The target is a segment of the bacterial molecular chaperone GroEL. The binding site is a largely helical surface with an adjoining loop, where aromatic side chains lie beside several glutamates. The binder is a 112-residue nanobody. All structures and effects on binding are computed estimates, and none has been tested experimentally.

Target sequence: MQAARQLRFENLTEIQARTEEIKYYLAEAIKAEKTGKKVEMKKTEEYVIPKELEAKFEEMPQLESSFYKLTPGRQHQYIYHIGQAKRSETRQKRVEKYINQILEGKGMHDK

Starting nanobody: EVQLVESGGGLVQAGGSLRLSCVASGITVDGRQMAWYRQPPGNERDWVATIRKSGTAYADSVKGRFTVSRDNAKNTLYLQMNSLEPEDTATYYCWDYGADIWGQGTLVTVSS

This is the structural model for those sequences.
Amino acid sequence: MQAARQLRFENLTEIQARTEEIKYYLAEAIKAEKTGKKVEMKKTEEYVIPKELEAKFEEMPQLESSFYKLTPGRQHQYIYHIGQAKRSETRQKRVEKYINQILEGKGMHDK
Amino acid sequence: EVQLVESGGGLVQAGGSLRLSCVASGITVDGRQMAWYRQPPGNERDWVATIRKSGTAYADSVKGRFTVSRDNAKNTLYLQMNSLEPEDTATYYCWDYGADIWGQGTLVTVSS
Repeated sequence: MQAARQLRFENLTEIQARTEEIKYYLAEAIKAEKTGKKVEMKKTEEYVIPKELEAKFEEMPQLESSFYKLTPGRQHQYIYHIGQAKRSETRQKRVEKYINQILEGKGMHDK
Repeated sequence: EVQLVESGGGLVQAGGSLRLSCVASGITVDGRQMAWYRQPPGNERDWVATIRKSGTAYADSVKGRFTVSRDNAKNTLYLQMNSLEPEDTATYYCWDYGADIWGQGTLVTVSS
């Protein structure tokens, strides 16, 4: 049974894991292994919605639902662009700038 | 390598309940932004619910009836659907924001 588990594990368990998959992990893992569950697979919070956008969602629930109805690519574009700003004030201005486009179901570059 | 597999769909009478499961592999669900979408027959895919590290959000049409949650030990996302209505009939899809991947979907049919 898998490898062992040691892991607590998840998919790993149904290991019909193909050599590929394991190898994939390994290249990495095995090096760091044991320790290495290195991975823990992947960062779980790699893409965090900016606080300023969250705050606007609480203020305008309509904006939140319109945002989640956007295609994945559009959601990614907005979050990336807004989150790139280093200052909260700039992030807030970006949120304000795109409210109407989001409400209209448009992406950042749609006009 | 990252995969999402939905299950739990089926035929149910109006007023009934179902719990959908989305088992993830290649990522851990803990803390990730993930969502449920659905596609009614002949219509576009529509947002149902999102779970983030900081909270959850629901489409107005399902609020109060559906609950999204996750079980980190089983690496699974759930959608508990109560008080089902015929207009909830759709194929339900699990989506992970970070990996931008979808599952294959599971069909839910609600009969009157």

Numbering is sequential along each chain and follows no antibody scheme. In the starting model, the binder's CDR2 meets target Glu54, Glu64 and Tyr68, while CDR3 lies against Tyr47 and the helix from Pro72 to Ile79. CDR1 touches target Lys42 to Thr44, and framework aromatics add further contacts. Each candidate is compared with the baseline, the best design so far.

## Candidate 1

Under Arg52 to Leu and Tyr97 to Lys, predicted affinity drops sharply. In the baseline, CDR2 Arg52 forms salt bridges with target Glu54 and Glu64 and a hydrogen bond to Tyr68, none of which leucine can make. CDR3 Tyr97 rests against target Tyr47, Gln75, His76 and Ile79. The candidate has no reliable pose, so neither mutation can be singled out.

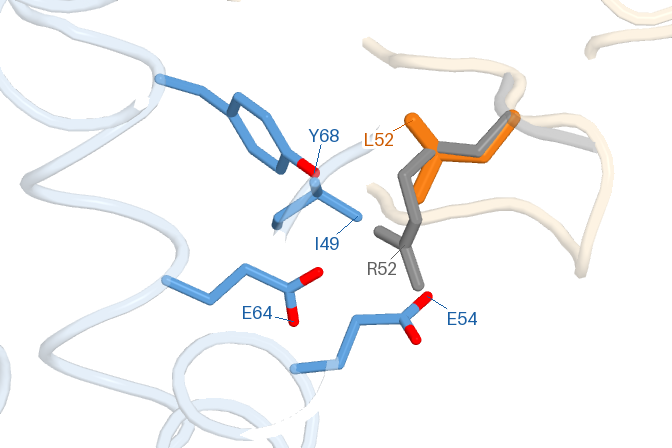
Arg52 to Leu, overlaid on the earlier pose, with the old side chain gray, the new one orange and target Ile49, Glu54, Glu64 and Tyr68 blue. Throughout, dashed lines are the polar contacts of just the one model drawn; the discussion ignores those that don't recur across predictions.

## Candidate 2

For Ser54 to Asp and Trp95 to Phe, computed affinity is down. Binder Ser54 loses its hydrogen bond to target Glu54, which probably repels aspartate. The smaller ring at CDR3 position 95 keeps target Pro72 but loses Gln75. The pose shifts, and binder Tyr97 leaves target His76 and Ile79 for Pro72.

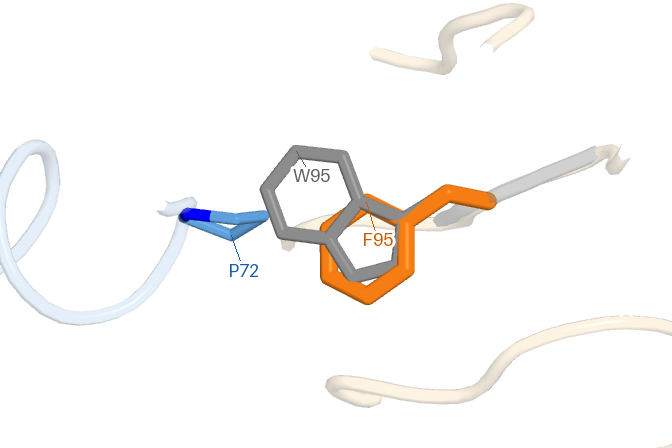
Trp95 to Phe beside target Pro72, with the old binder overlaid on the new pose.

## Candidate 3

Next to the baseline, the variant with Arg32 to Pro and Tyr97 to Trp is predicted to bind worse. Proline cannot reproduce the hydrogen bond from CDR1 Arg32 to the backbone of target Lys43, and tryptophan may crowd the space near target His76. With no dependable pose, both explanations are tentative.

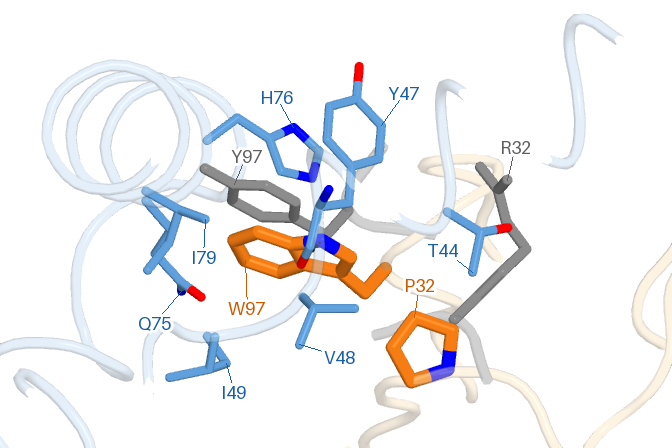
Arg32 to Pro and Tyr97 to Trp near target Thr44, Tyr47, Gln75, His76 and Ile79.

## Candidate 4

When Arg32 to Ser is applied, modelled binding stays about the same. Contacts with target Lys43 and Thr44 disappear as the pose shifts, suggesting that they contribute little here. The baseline keeps Arg32.

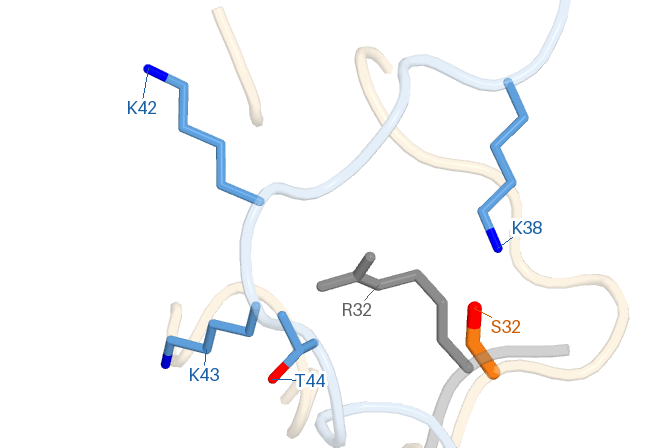
Arg32 to Ser with target Lys38, Lys42, Lys43 and Thr44.

## Candidate 5

Following Ile27 to Gly and Asp30 to Leu, the nanobody is expected to bind less tightly. In CDR1, Ile27 leans on target Lys42 and Asp30 grazes Thr44, but neither replacement holds a contact. Lost packing or a more flexible loop could be responsible.

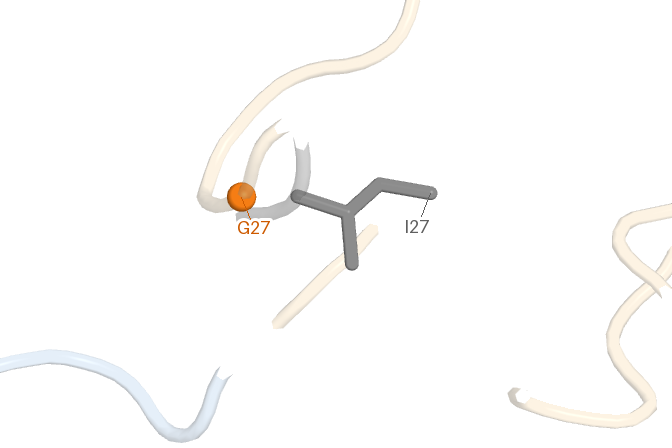
Ile27 to Gly, with no target residue close enough to draw.

## Candidate 6

Thr50 to His: predicted binding deteriorates greatly versus the baseline. CDR2 Thr50 sits against target Tyr68. The candidate yields no trustworthy pose, but a plausible reading is that an imidazole ring is too large for this spot.

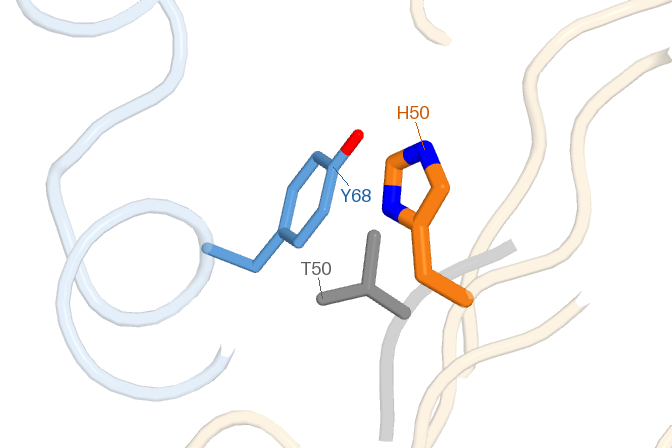
Thr50 to His beside target Tyr68.

## Candidate 7

Under Gly98 to Tyr, predicted affinity goes down. This CDR3 glycine only brushes target Tyr47 and His76. The new ring packs against Tyr47, but the pose moves and binder Tyr97 loses target Gln75, so the added bulk may disturb the loop's fit.

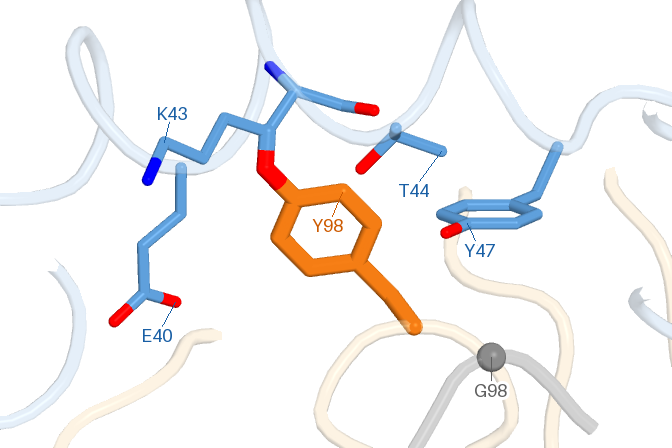
Gly98 to Tyr with target Glu40, Lys43, Thr44 and Tyr47.

## Candidate 8

For Gly55 to Arg and Ala99 to Arg, computed affinity is up. Neither original residue has a stable contact. Arg55 in CDR2 now forms salt bridges with target Glu54 and Glu64, and Arg99 in CDR3 lies against Glu46. The shifted pose also pairs binder Arg32 with target Glu46 and binder Lys53 with target Glu54, although hydrogen bonds to target Tyr68 are lost. Positive charge appears to suit these acidic patches, though each mutation's share is unknown. Both enter the baseline.

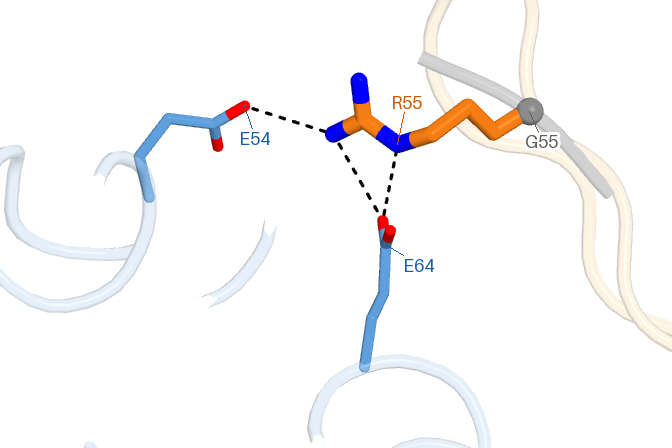
Gly55 to Arg with target Glu54 and Glu64.

## Candidate 9

Next to the baseline, the Asp100 to Ser variant binds worse in the model. CDR3 Asp100 touches target His76, whereas serine finds no lasting partner. The recently gained salt bridges of binder Arg32 and Lys53 also vanish, suggesting that Asp100 helps hold the pose.

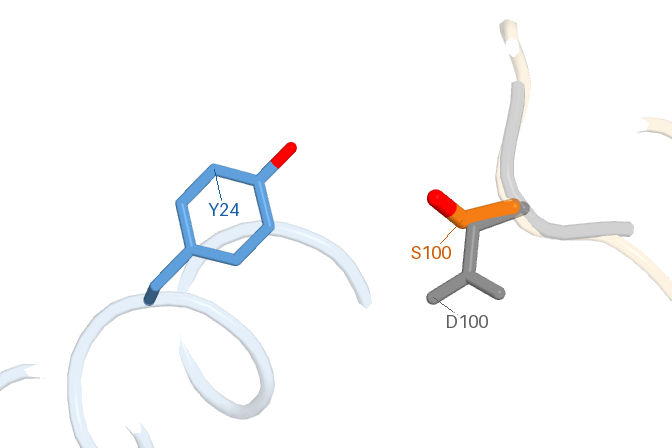
Asp100 to Ser with target Tyr24.

## Candidate 10

When Ala57 to Phe is applied, binding is predicted to strengthen. Alanine at this CDR2 position reaches only target Tyr68, while phenylalanine also covers Glu64 and Ser65. The broad ring probably buries more of the helix face. Phe57 is carried forward.

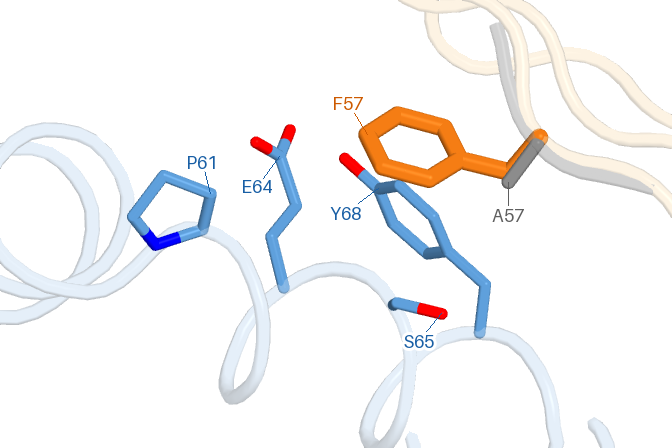
Ala57 to Phe with target Pro61, Glu64, Ser65 and Tyr68.

## Candidate 11

Following Thr50 to Ser and Phe57 to Glu, the nanobody is expected to bind far less tightly. Ser50 still meets target Tyr68. Glu57 hydrogen-bonds to target Ser65 but gives up Glu64 and Tyr68, and it brings negative charge to an acidic area. Position 57 is the likelier cause, though it is not isolated.

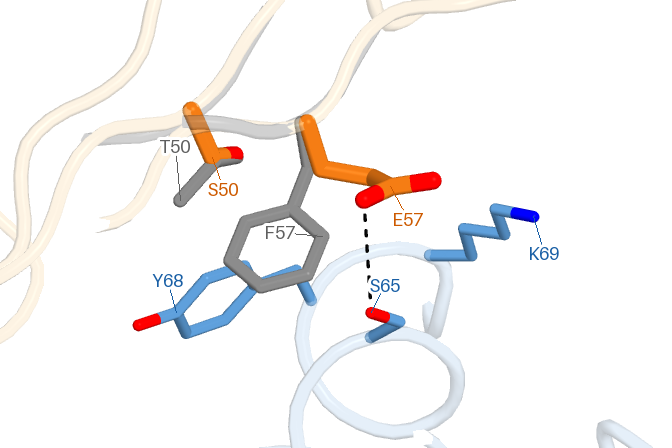
Thr50 to Ser and Phe57 to Glu with target Ser65, Tyr68 and Lys69.

## Candidate 12

Tyr97 to Arg: predicted binding holds roughly steady versus the baseline. Arginine keeps the packing against target Ile49 and His76 and trades Tyr47 for Ile79. Its backbone still hydrogen-bonds to His76, so the aromatic ring seems dispensable. The mutation is not carried forward.

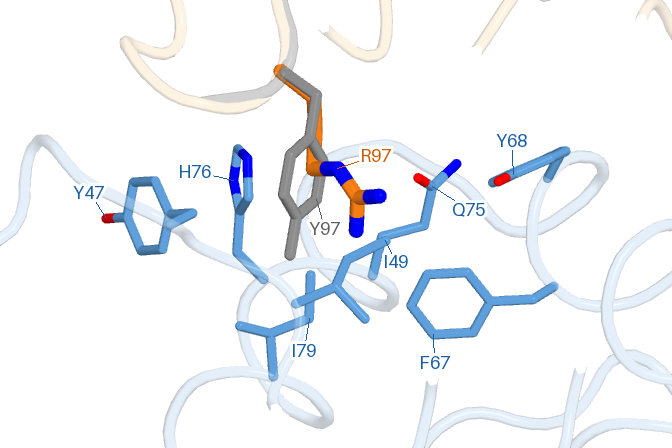
Tyr97 to Arg among target Tyr47, Ile49, His76 and Ile79.

## Candidate 13

Under Tyr97 to Leu, predicted affinity goes up. Leucine retains target Tyr47 and His76, including the backbone hydrogen bond, and exchanges Ile49 for Gln75 and Ile79. A more compact side chain may let CDR3 settle better against the helix. Leu97 joins the baseline.

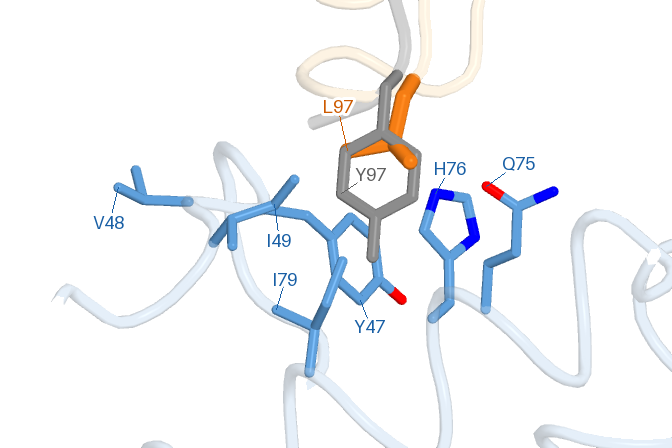
Tyr97 to Leu among target Tyr47, Ile49, Gln75, His76 and Ile79.

## Candidate 14

For Phe57 to Ser and Gly98 to Asn, computed affinity is sharply down. Ser57 keeps only target Tyr68, losing Glu64 and Ser65. Asn98 preserves the backbone-to-backbone hydrogen bond that Gly98 now makes with target Tyr47 and adds another to that backbone. The lost ring is therefore the more plausible cause, although other contacts also rearrange.

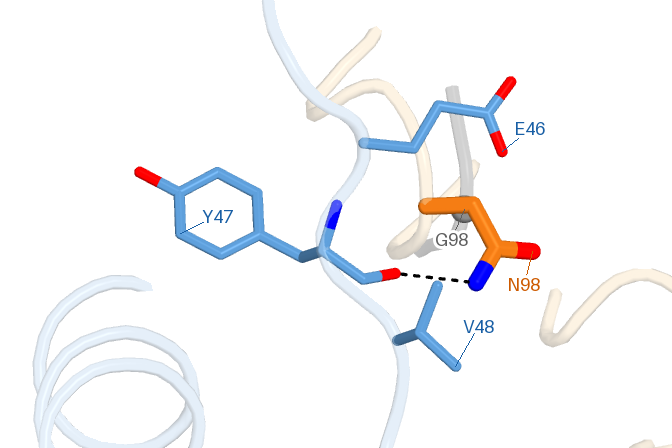
Gly98 to Asn with target Glu46, Tyr47 and Val48.

## Candidate 15

Next to the baseline, the variant with Phe57 to Ser and Gly98 to Trp is predicted to bind far worse. It again removes the ring covering the target helix, and it adds bulk where CDR3 meets the backbone of target Tyr47. No reliable pose is available to separate these effects.

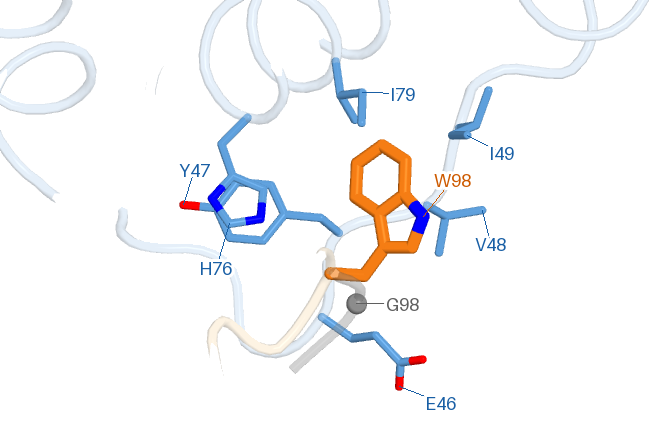
Gly98 to Trp, overlaid on the earlier pose, near target Glu46, Tyr47, His76 and Ile79.

## Candidate 16

When Gly98 to Ser is applied, modelled binding is essentially unchanged. Serine makes the same bonds to target Tyr47 as asparagine does, which supports Phe57 to Ser as the main liability in candidate 14. The extra hydrogen bond brings no clear gain, and Gly98 stays.

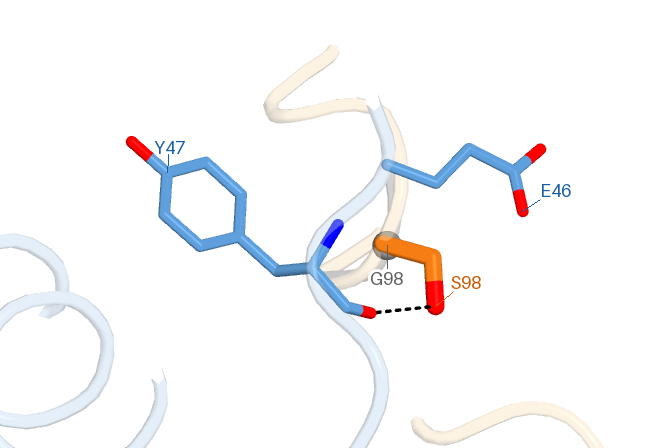
Gly98 to Ser with target Glu46 and Tyr47.

## Candidate 17

Following Arg52 to Asn and Leu97 to Ser, the nanobody is expected to bind more tightly. Asn52 replaces arginine's packing and its salt bridge to target Glu54 with hydrogen bonds to Glu54 and Tyr68. Ser97 sheds leucine's packing but bonds to target His76 through both backbone and side chain, and binder Trp95 regains contact with that histidine. Short polar residues may allow a closer fit, though neither mutation is tested alone. Both are carried forward.

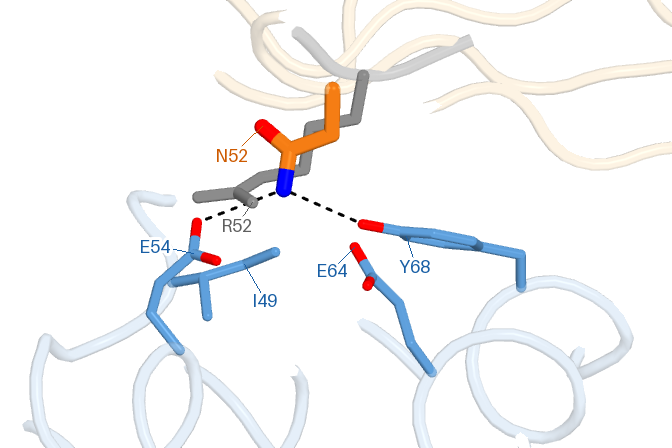
Arg52 to Asn with target Ile49, Glu54, Glu64 and Tyr68.

## Candidate 18

Gly98 to Asp and Arg99 to Tyr: predicted binding deteriorates greatly versus the baseline. Gly98 pairs with the backbone of target Tyr47, and Arg99 rests on Glu46. Adding an acid and removing a positive charge beside this acidic loop may cause repulsion, but the pose is too uncertain to confirm it.

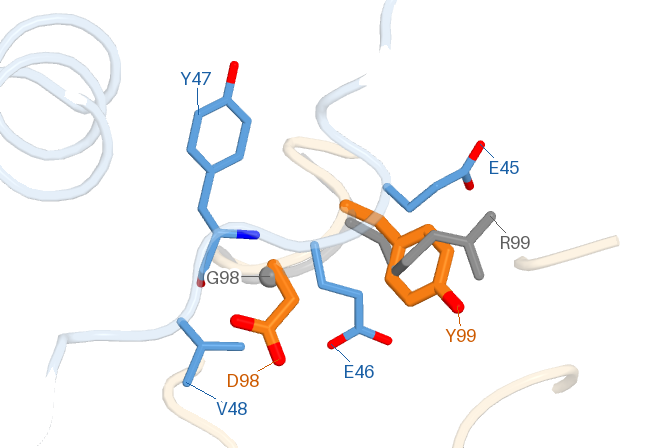
Gly98 to Asp and Arg99 to Tyr, overlaid on the earlier pose, with target Glu45, Glu46, Tyr47 and Val48.

## Final design

Candidate 17 is the best overall and is predicted to bind far better than the start, with a confidently modelled interface. It carries Arg52 to Asn, Gly55 to Arg, Ala57 to Phe, Tyr97 to Ser and Ala99 to Arg.

Final sequence: EVQLVESGGGLVQAGGSLRLSCVASGITVDGRQMAWYRQPPGNERDWVATINKSRTFYADSVKGRFTVSRDNAKNTLYLQMNSLEPEDTATYYCWDSGRDIWGQGTLVTVSS

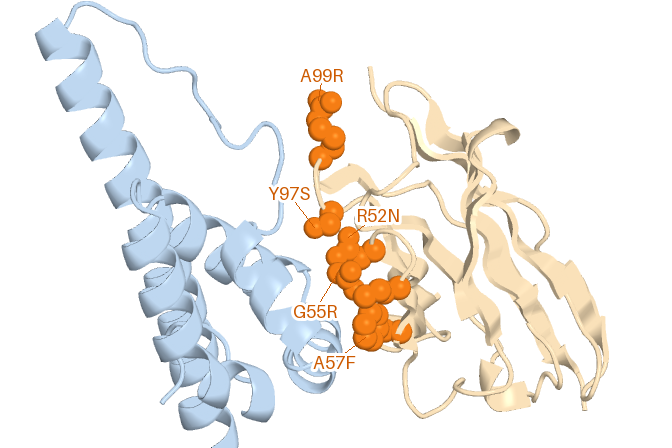
The final complex, with the target pale blue, the binder pale orange and side chains that differ from the start as orange spheres.

The predictions favor a binder that covers the target's helices with aromatic rings and meets its glutamates with positive charge. Binder Phe57 spans target Glu64, Ser65 and Tyr68, with Trp47 beside it, while binder Tyr37, Trp95 and Trp102 gather on target Pro72. Binder Lys53 and Arg55 face the patch formed by target Glu54 and Glu64, and binder Arg32 and Arg99 face target Glu46.

Elsewhere they favor compact binder residues: Thr50 and Asn52 at target Tyr68, Ser97 and Asp100 at target His76, and glycine or serine at position 98 against the backbone of target Tyr47. Position 97 accepts varied side chains, and the tolerated ones all keep the backbone hydrogen bond to target His76. The models argue against bulky rings at binder positions 50 and 98 and, less directly, against losing the ring at 57 or adding acids near the target's glutamates.